# Editing an antibody against a Lar family restriction alleviation protein

The target is a restriction alleviation protein of the Lar family: MTTRRILLKPNDKIRPCPKCGQNTEFTIHSAQVAEDLCEVWAECKCGHEPDSGDRFEDVFGGVDDGNVQVALSCWNDAFASA

The starting antibody Fv, numbered sequentially along each chain: VH: QVQLVQSGAEVKKPGSSVKVSCKASGGTFINSQVSWVRQAPGQGLEWMGWIFPLLDWTNYAQKFQGRVIITADESSNTAYMELNSLKSEDTAVYYCAKGGPRLVRGDPSPGFFVLDIWGQGTMVTVSS VL: DIVLTQTPLSLPVSLGDQASISCRSSQSLLNSRGRNTFHWYLQKPGQSPKLLIYKVSNRASGVPDRFSGSGSGTDFTLKISRVEAEDLGVYFCSQLDRNYPATFGAGTKLELK

This is the structural model for those sequences.
């Protein structure tokens, strides 16, 4: 498992954590879950994170800038109402 | 069926700047990367840089560092490329191109980091 | 930067011919998980480039099966089993990896004899 801590400037693009309300401090995770598959997701500083079905899945994996954006995109989608 | 529609052709003098727009229609690009690629007349393709619009994060090819500014405006679904201190060798067609959507498990798609959708191109001519 | 060298730069053909285009990378394009970040684009006359083959061998949507891609690491090949008129144009190999600037080959012009 690979991680990267992210501190964002104040913004209105990242959905506030439903547990604690903050939207600027995250840990981005990348974990191999199968031979050719990684999950990539954002964890709030309070420990809240999306369920496995709401995480980015990629054969490449890692926590570079692109995967940070994708993890936060998945974060936004995970808590959107349909 | 996302389409990228670019602003019209421009004629510029050396030393000036140009700002080319790229509007997404039929979808959004906030969750995609947007790249800018240019093609000088009779020449190949040259990647200039990209933006990840969700975070407003950019990376530029070293050749353009300090001269290019790539931005995105979420509310208008439009990306921009500004090139400063223009020279005659900057005469080219400038394309925007975006990556595919996030991979969904089991979906055979090109993925986020491939240039799947291209704009029609914007000719920028720099002449004295 | 990763340099991609295409050969040939010009490929005159007759309709119905087989065509083969090579691309060599200055560095291995295998990522840390053994996957190549190598793609092919076609630019038809007067048009924008269009994705043809992604990740070495996968045809983009709408690309006919007469196109095939192969290779690994540093050496890649695009083949057309029977050239048709709509296949004429300039073919670019490309690498795009989240850790490097994207680069393209110089292009191969597929044109009628």
């Amino acid at each position: 498992m690979t991680t990267r801590r992210i501190l964002l400037k104040p913004n209105d693009k990242i959905r506030p954590c439903p547990k604690c309300g903050q939207n600027t401090e995250f840990t981005i995770h990348s974990a191999q879950v199968a031979e050719d598959l990684c999950e990539v997701w954002a964890e709030c500083k309070c420990g809240h994170e999306p369920d496995s079905g709401d995480r980015f899945e990629d054969v490449f994996g890692g926590v570079d800038d692109g995967n940070v954006q994708v993890a936060l995109s998945c974060w936004n989608d995970a808590f959107a109402s349909a | 069926q996302v389409q990228l529609v670019q602003s019209g052709a421009e004629v510029k003098k050396p030393g000036s700047s140009v700002k080319v727009s790229c509007k997404a229609s039929g979808g959004t690009f906030i969750n995609s990367q947007v790249s800018w690629v240019r093609q000088a007349p009779g020449q190949g393709l040259e990647w200039m840089g990209w933006i990840f619009p969700l975070l407003d994060w950019t990376n530029y090819a070293q050749k353009f560092q300090g001269r290019v500014i790539i931005t995105a405006d979420e509310s208008s679904n439009t990306a921009y490329m500004e090139l400063n201190s223009l020279k005659s060798e900057d005469t080219a067609v400038y394309y925007c191109a975006k990556g595919g959507p996030r991979l969904v498990r089991g979906d055979p798609s090109p993925g986020f980091f491939v240039l799947d959708i291209w704009g029609q191109g914007t000719m920028v001519t720099v002449s004295s | 930067d990763i340099v991609l060298t295409q050969t040939p730069l010009s490929l005159p053909v007759s309709l119905g011919d087989q065509a083969s285009i090579s691309c060599r990378s200055s560095q291995s394009l295998l990522n840390s998980r053994g996957r190549n970040t190598f793609h092919w684009y076609l630019q038809k006359p007067g048009q924008s480039p269009k994705l043809l083959i992604y990740k070495v061998s996968n045809r983009a949507s709408g690309v006919p099966d007469r196109f095939s891609g192969s290779g690994s690491g540093t050496d890649f090949t695009l083949k057309i089993s029977r050239v048709e008129a709509e296949d004429l144009g300039v073919y670019f190999c490309s690498q795009l990896d989240r850790n490097y600037p994207a680069t393209f080959g110089a292009g191969t012009k597929l044109e009628l004899k």

All structures and outcomes here are computed, so "better" and "poorer" refer to predictions and never to measured affinity.

## Trial 1: heavy-chain R105G + light-chain R33Y + R98F

What happens when these arginines give way to uncharged residues?

Prediction: The variant is a poorer predicted binder and cannot be placed reliably on the target. In the parent, heavy-chain R105 forms a salt bridge with target E57, light-chain R33 hydrogen-bonds to target Q32, and light-chain R98 pairs with target D58 and D64. Removing positive charge from this acidic surface is a plausible cause, though no single edit can be blamed. The starting design remains the parent.

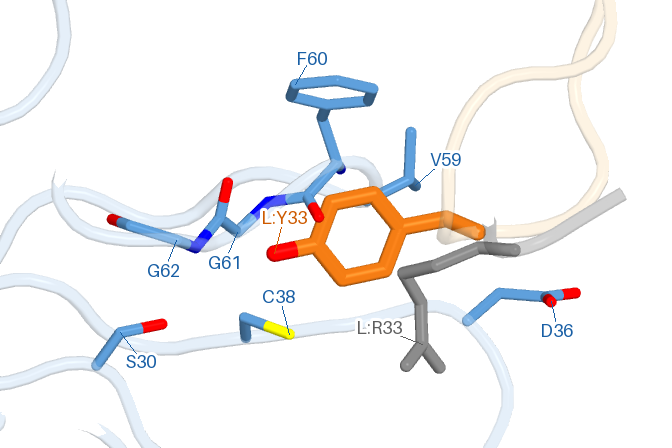
Light-chain R33Y, laid onto the parent's pose near target D36, V59 and F60, with the old side chain gray, the new one orange and target residues blue. In every panel, a dashed line is a polar contact in that particular model; the text counts only contacts that most of the models share.

## Trial 2: heavy-chain L54S

How does a small, polar serine fare at this CDR-H2 position?

Prediction: Predicted affinity decreases, and the edit is dropped. Heavy-chain L54 nestles between target I14, in a loop, and target Q69, L72 and S73, on a helix. With serine, the model finds no dependable binding mode, probably because the side chain is too short and polar to cover this partly hydrophobic patch.

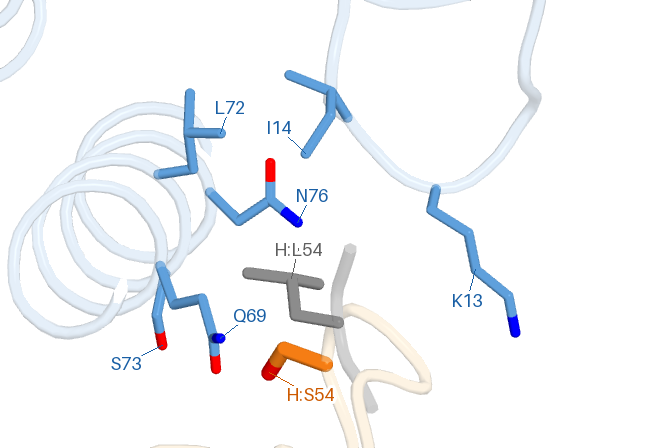
Heavy-chain L54S with target I14, Q69, L72 and S73.

## Trial 3: heavy-chain L54K

And what about lysine in the same place?

Prediction: The modelled interaction gets weaker, so leucine stays. Again the pose is uncertain. Lysine has ample length, but it would bring a charge up against target I14 and L72. Taken together, the serine and lysine results suggest that this site wants a nonpolar side chain.

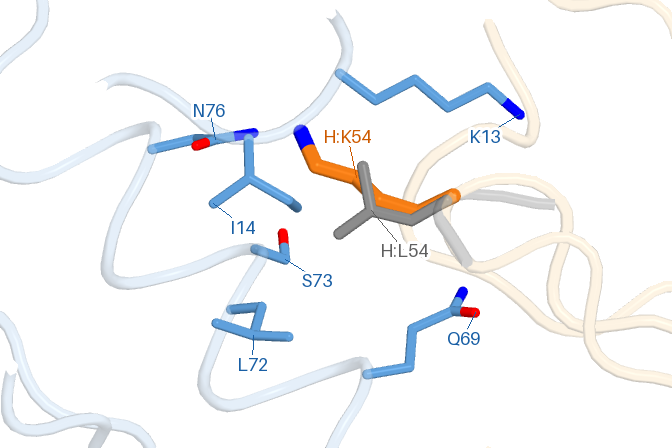
Heavy-chain L54K, laid onto the parent's pose beside target K13, I14 and L72.

## Trial 4: heavy-chain Q33N

Does it matter if this CDR-H1 amide is one carbon shorter?

Prediction: This is a much better predicted binder, and it becomes the parent. Heavy-chain Q33 has no stable contact with the target, whereas N33 hydrogen-bonds to target Q69. Nearby, heavy-chain N31 gains hydrogen bonds to target S73 and D77, and heavy-chain W50 settles against target Q69. Heavy-chain F52 and L54 give up some packing. The shorter side chain seems to put its amide where the helix can use it, letting the neighbouring residues seat differently.

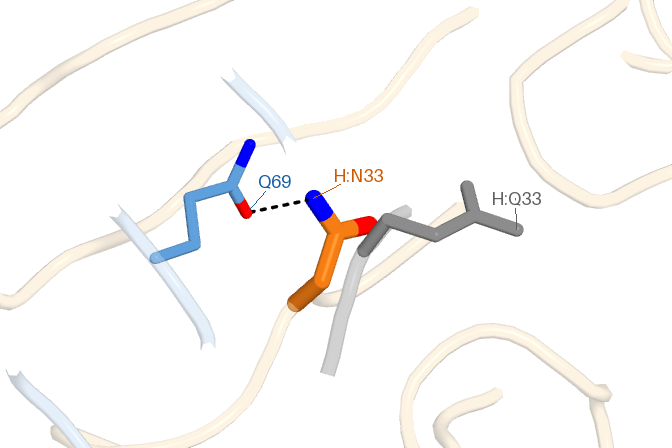
Heavy-chain Q33N with target Q69.

## Trial 5: heavy-chain P53A + W57E + light-chain R35K

What do these edits in CDR-H2 and CDR-L1 do together?

Prediction: Predicted affinity is essentially unchanged, and the parent stays. Heavy-chain A53 keeps proline's backbone hydrogen bond to target K13, and light-chain K35 keeps arginine's salt bridge to target D36. Heavy-chain W57 lies against target D65, V68 and Q69, while the glutamate only grazes Q69. Elsewhere, heavy-chain G106 gains a backbone hydrogen bond to target E57, and heavy-chain W50 leaves target Q69. The edits may each be neutral, or they may offset one another.

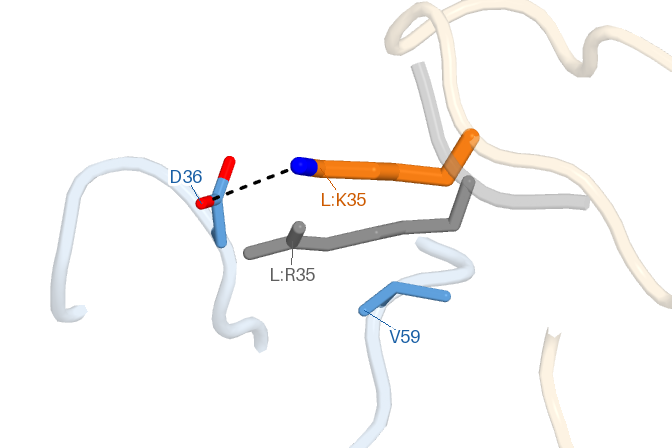
Light-chain R35K with target D36 and V59.

## Trial 6: heavy-chain P53E

What does glutamate do in place of this proline, near target K13?

Prediction: Predicted affinity decreases sharply, and the edit is discarded. The model no longer settles on a pose. A nearby lysine might seem to invite an acid, but heavy-chain P53 holds target K13 through its backbone. Since the variant carrying alanine keeps that bond, a larger, charged side chain more likely disturbs the local shape of CDR-H2.

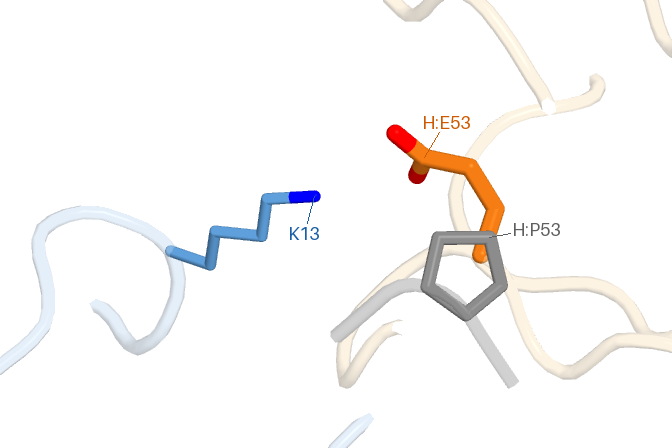
Heavy-chain P53E with target K13.

## Trial 7: light-chain R98L

How does leucine compare with arginine in CDR-L3?

Prediction: The modelled interaction gets weaker, and arginine is retained. In the current parent, light-chain R98 rests on target F60 and G66, forms a salt bridge with target D64 and hydrogen-bonds to target N67. Leucine can make neither polar interaction and only brushes target G66 and Q69. Some packing is gained and some lost elsewhere, but the site appears to need arginine's reach and charged tip.

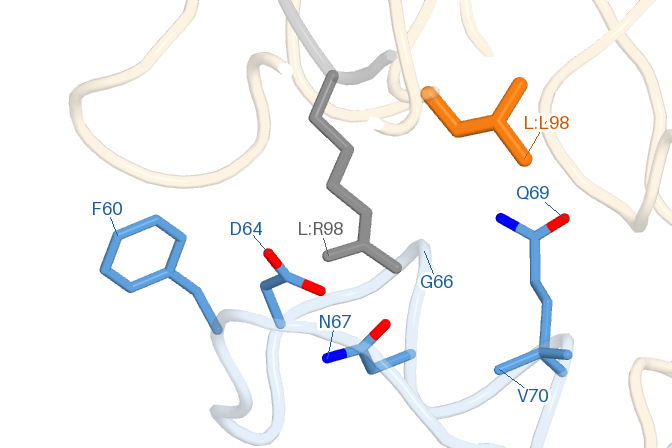
Light-chain R98L with target F60, D64, G66 and N67.

## Trial 8: heavy-chain P53W

What happens with an aromatic ring at this position?

Prediction: Tryptophan makes a far poorer predicted binder and is not kept. The backbone hydrogen bond to target K13 disappears, leaving only a glancing contact with target Q69. CDR-H1 suffers too, as heavy-chain I30 leaves target K13 and heavy-chain N33 loses its bond to target Q69. With alanine apparently tolerated and both glutamate and tryptophan costly, the likely requirement here is a small side chain.

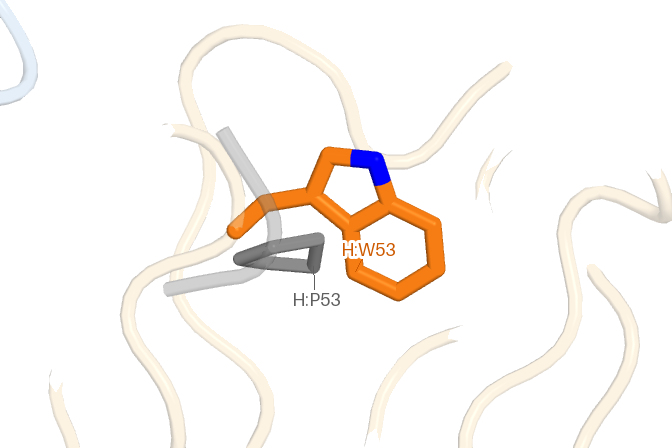
Heavy-chain P53W, with the parent laid onto the new pose and no target residue near enough to be drawn.

## Trial 9: heavy-chain F29L + P53A + light-chain R35K

How do the alanine and lysine from trial 5 fare alongside a leucine in CDR-H1?

Prediction: Predicted affinity increases, and all three edits pass into the new parent. The contacts do not explain the gain. Neither phenylalanine nor leucine at heavy-chain position 29 steadily touches the target. Heavy-chain A53 still bonds to target K13, and light-chain K35 still meets target D36 and V59, while heavy-chain N31 loses its packing against target S73. A subtle change in loop shape is possible, but this trial cannot assign the credit.

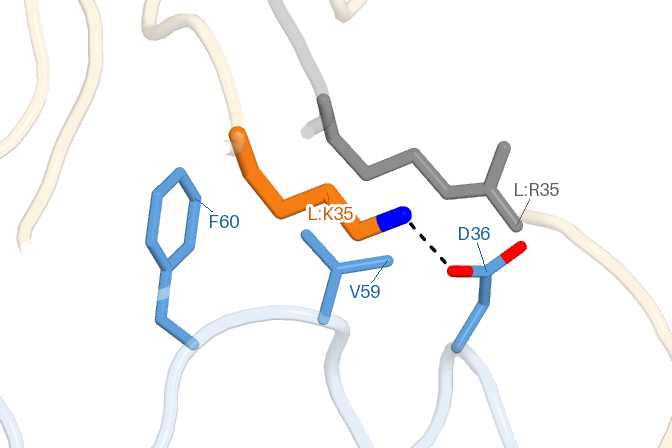
Light-chain R35K with target D36, V59 and F60.

## Trial 10: light-chain D97N

What follows from neutralizing an aspartate that sits close to target D58?

Prediction: The result is a poorer predicted binder, so aspartate stays. Asparagine removes the close approach of like charges but makes no lasting target contact of its own. The contacts leave the decline unexplained. Light-chain D97 may help organize the antibody's own loops, and an apparent repulsion is not always worth removing.

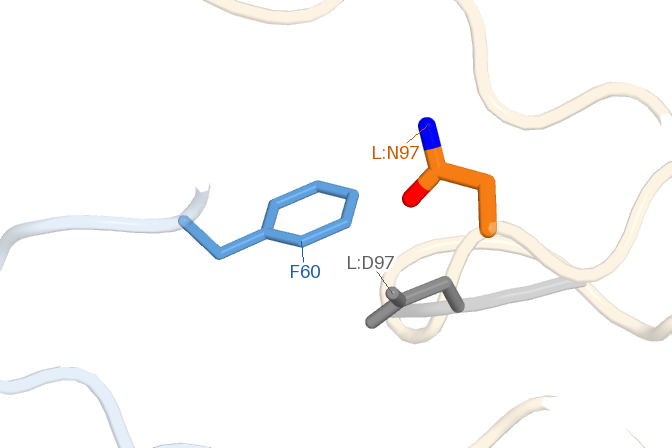
Light-chain D97N with target F60.

## Trial 11: light-chain T37W

How does tryptophan do in place of this CDR-L1 threonine?

Prediction: The modelled interaction gets weaker, and the parent is unchanged. Light-chain T37 has no consistent target contact in the parent. Tryptophan reaches target V59 and F60, and light-chain R98 gains a salt bridge with target D58. These additions do not account for the outcome. Perhaps the large ring crowds the neighbouring loops at a cost that outweighs its packing.

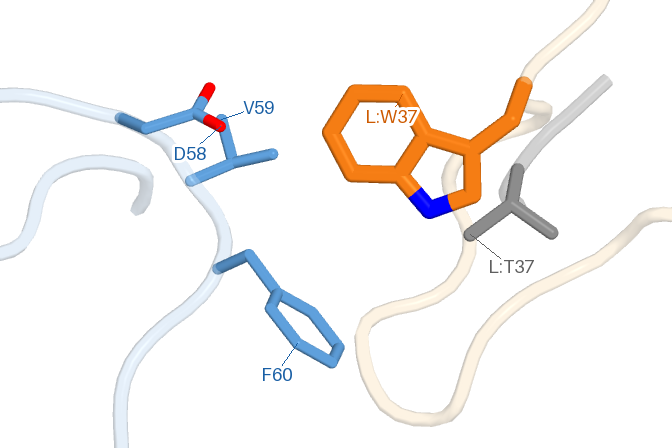
Light-chain T37W with target D58, V59 and F60.

## Trial 12: heavy-chain F112N + light-chain R33K + D97E

What comes of a polar residue in CDR-H3 combined with charge-preserving swaps in the light chain?

Prediction: Predicted affinity decreases steeply, and none of the edits is kept. No reliable pose emerges. In the parent, heavy-chain F112 lies across target F56, Q69, V70 and S73, spanning strand and helix. Light-chain R33 touches target C38, and light-chain D97 sits near target D58. Losing the aromatic ring is the most obvious suspect, but the light-chain edits could also contribute.

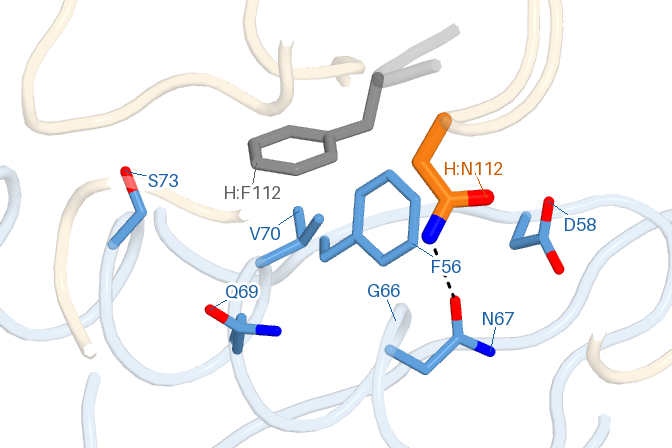
Heavy-chain F112N with target F56, Q69, V70 and S73.

## Trial 13: light-chain K55Y

What is the effect of trading this CDR-L2 lysine for tyrosine?

Prediction: Tyrosine gives a poorer predicted binder, and lysine remains. The salt bridge from light-chain K55 to target D58 is replaced by packing against target F60. Light-chain R98 picks up target D58, but light-chain K35 loses its hold on target D36. Along this acidic stretch, the original charge pairs seem to be worth more than extra aromatic contact.

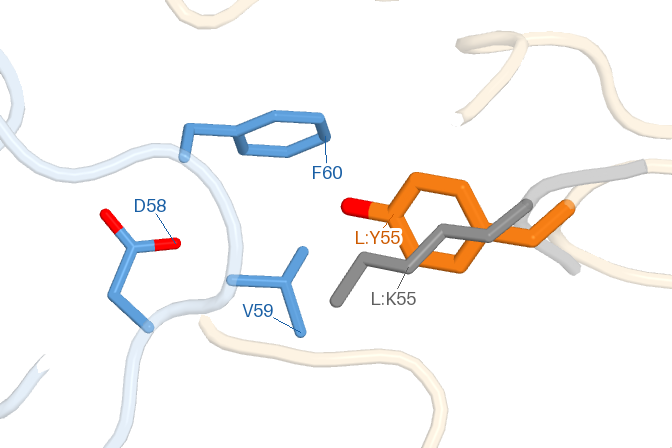
Light-chain K55Y with target D58, V59 and F60.

## Trial 14: light-chain K35R

What if this position alone returns to its starting arginine?

Prediction: Predicted affinity decreases, so the parent keeps lysine. Both side chains lie against target D36 and V59, but here arginine hydrogen-bonds to the backbone of target E35 instead of forming the salt bridge with D36. Arginine does make that bridge in earlier parents, so the preference may depend on the surrounding design. This reversal suggests that R35K contributes to the gain in trial 9.

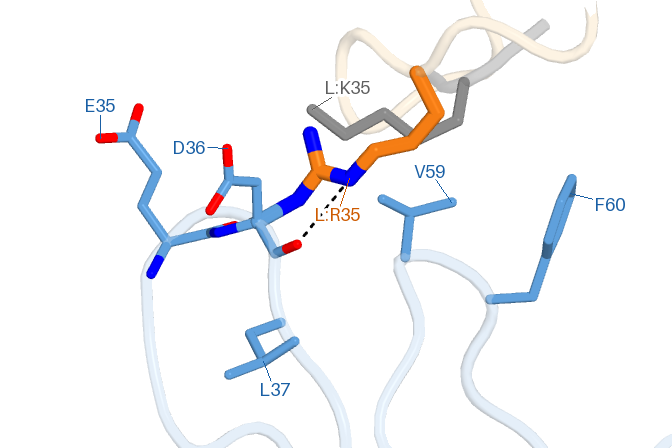
Light-chain K35R with target E35, D36 and V59.

## Trial 15: heavy-chain F113T

How does threonine compare with phenylalanine at this CDR-H3 position?

Prediction: The modelled interaction gets much weaker, and the edit is set aside. Heavy-chain F113 covers target G66, Q69 and V70, while threonine makes no sustained contact. The hydrogen bonds from heavy-chain N33 to target Q69 and from heavy-chain N31 to target S73 and D77 are also lost. Glycine leaves room for a flat ring on a helix surface, and this ring probably steadies the helix against CDR-H1.

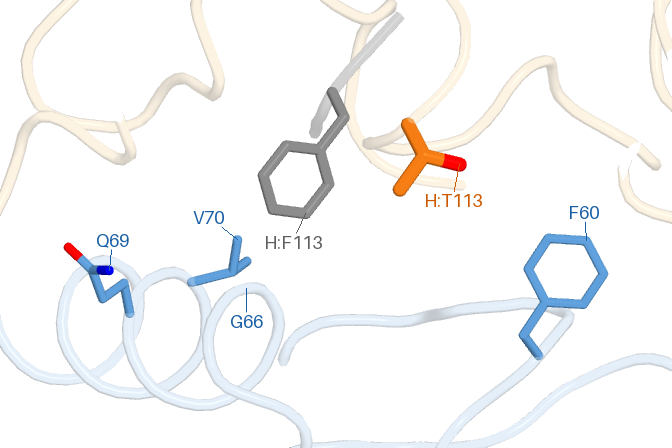
Heavy-chain F113T with target G66, Q69 and V70.

## Trial 16: heavy-chain W57E

What does this CDR-H2 edit do by itself in the current parent?

Prediction: The variant is a better predicted binder and becomes the parent. Tryptophan's packing on target D65, V68 and Q69 gives way to a hydrogen bond from glutamate to Q69. Heavy-chain L54 gains a backbone hydrogen bond to target N11 and heavy-chain N31 packs against target S73 again, although light-chain K35 loses some packing on target D36. In trial 5, the same glutamate only grazes target Q69 and the combination brings no gain. That variant differs only in lacking heavy-chain F29L, so the benefit may depend on context.

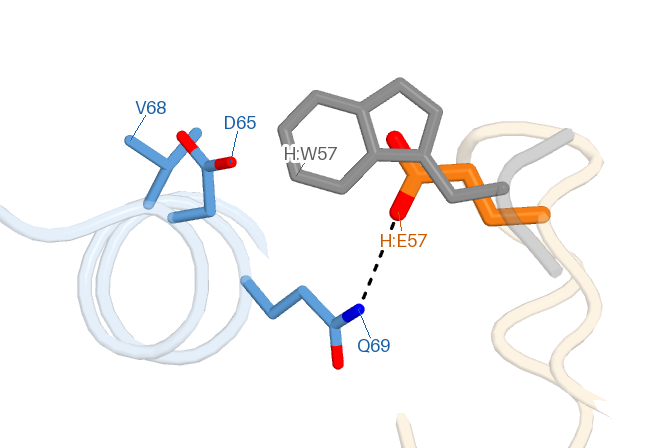
Heavy-chain W57E with target D65, V68 and Q69.

## The resulting design

The best design overall carries heavy-chain F29L + Q33N + P53A + W57E and light-chain R35K. It is a far better predicted binder than the starting antibody, and its interface is modelled with confidence.

Its sequence is: VH: QVQLVQSGAEVKKPGSSVKVSCKASGGTLINSNVSWVRQAPGQGLEWMGWIFALLDETNYAQKFQGRVIITADESSNTAYMELNSLKSEDTAVYYCAKGGPRLVRGDPSPGFFVLDIWGQGTMVTVSS VL: DIVLTQTPLSLPVSLGDQASISCRSSQSLLNSRGKNTFHWYLQKPGQSPKLLIYKVSNRASGVPDRFSGSGSGTDFTLKISRVEAEDLGVYFCSQLDRNYPATFGAGTKLELK

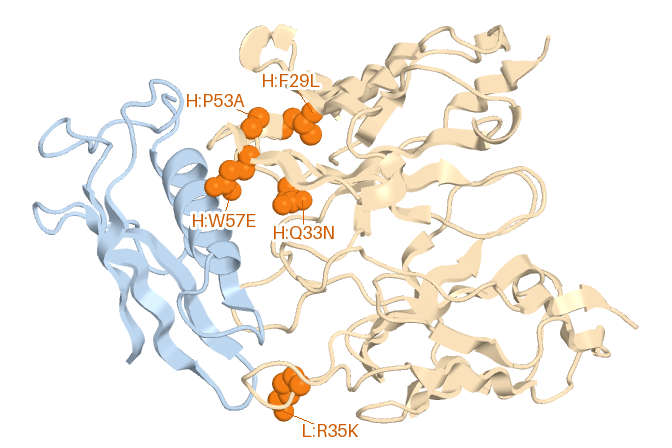
The whole final complex, with the target pale blue, the binder pale orange and the side chains that differ from the start shown as orange spheres.

## What this target wants from a binder

Along the target helix from G66 to D77, the predictions favor nonpolar packing bordered by well-placed hydrogen bonds. Heavy-chain F113 supplies an aromatic ring, as does F112, although the latter is never tested alone. Heavy-chain L54 provides hydrophobic cover for target I14 and L72. Target Q69 is best served by asparagine at heavy-chain position 33 and, in this background, glutamate at 57, while heavy-chain N31 bonds farther along the helix. Heavy-chain position 53 should stay small, with its backbone holding target K13.

On the acidic strands and loops, the predictions favor positive side chains. Light-chain K35 pairs with target D36, light-chain K55 with target D58 and light-chain R98 with target D64. Heavy-chain R105 reaches target E39 and E57, though its individual worth is untested.

The predictions argue against serine or lysine at heavy-chain position 54, large side chains at heavy-chain 53 and shrinking heavy-chain F113. They also disfavor exchanging the light chain's salt bridges for packing, neutralizing light-chain D97, and putting tryptophan at light-chain 37, even though it adds contact.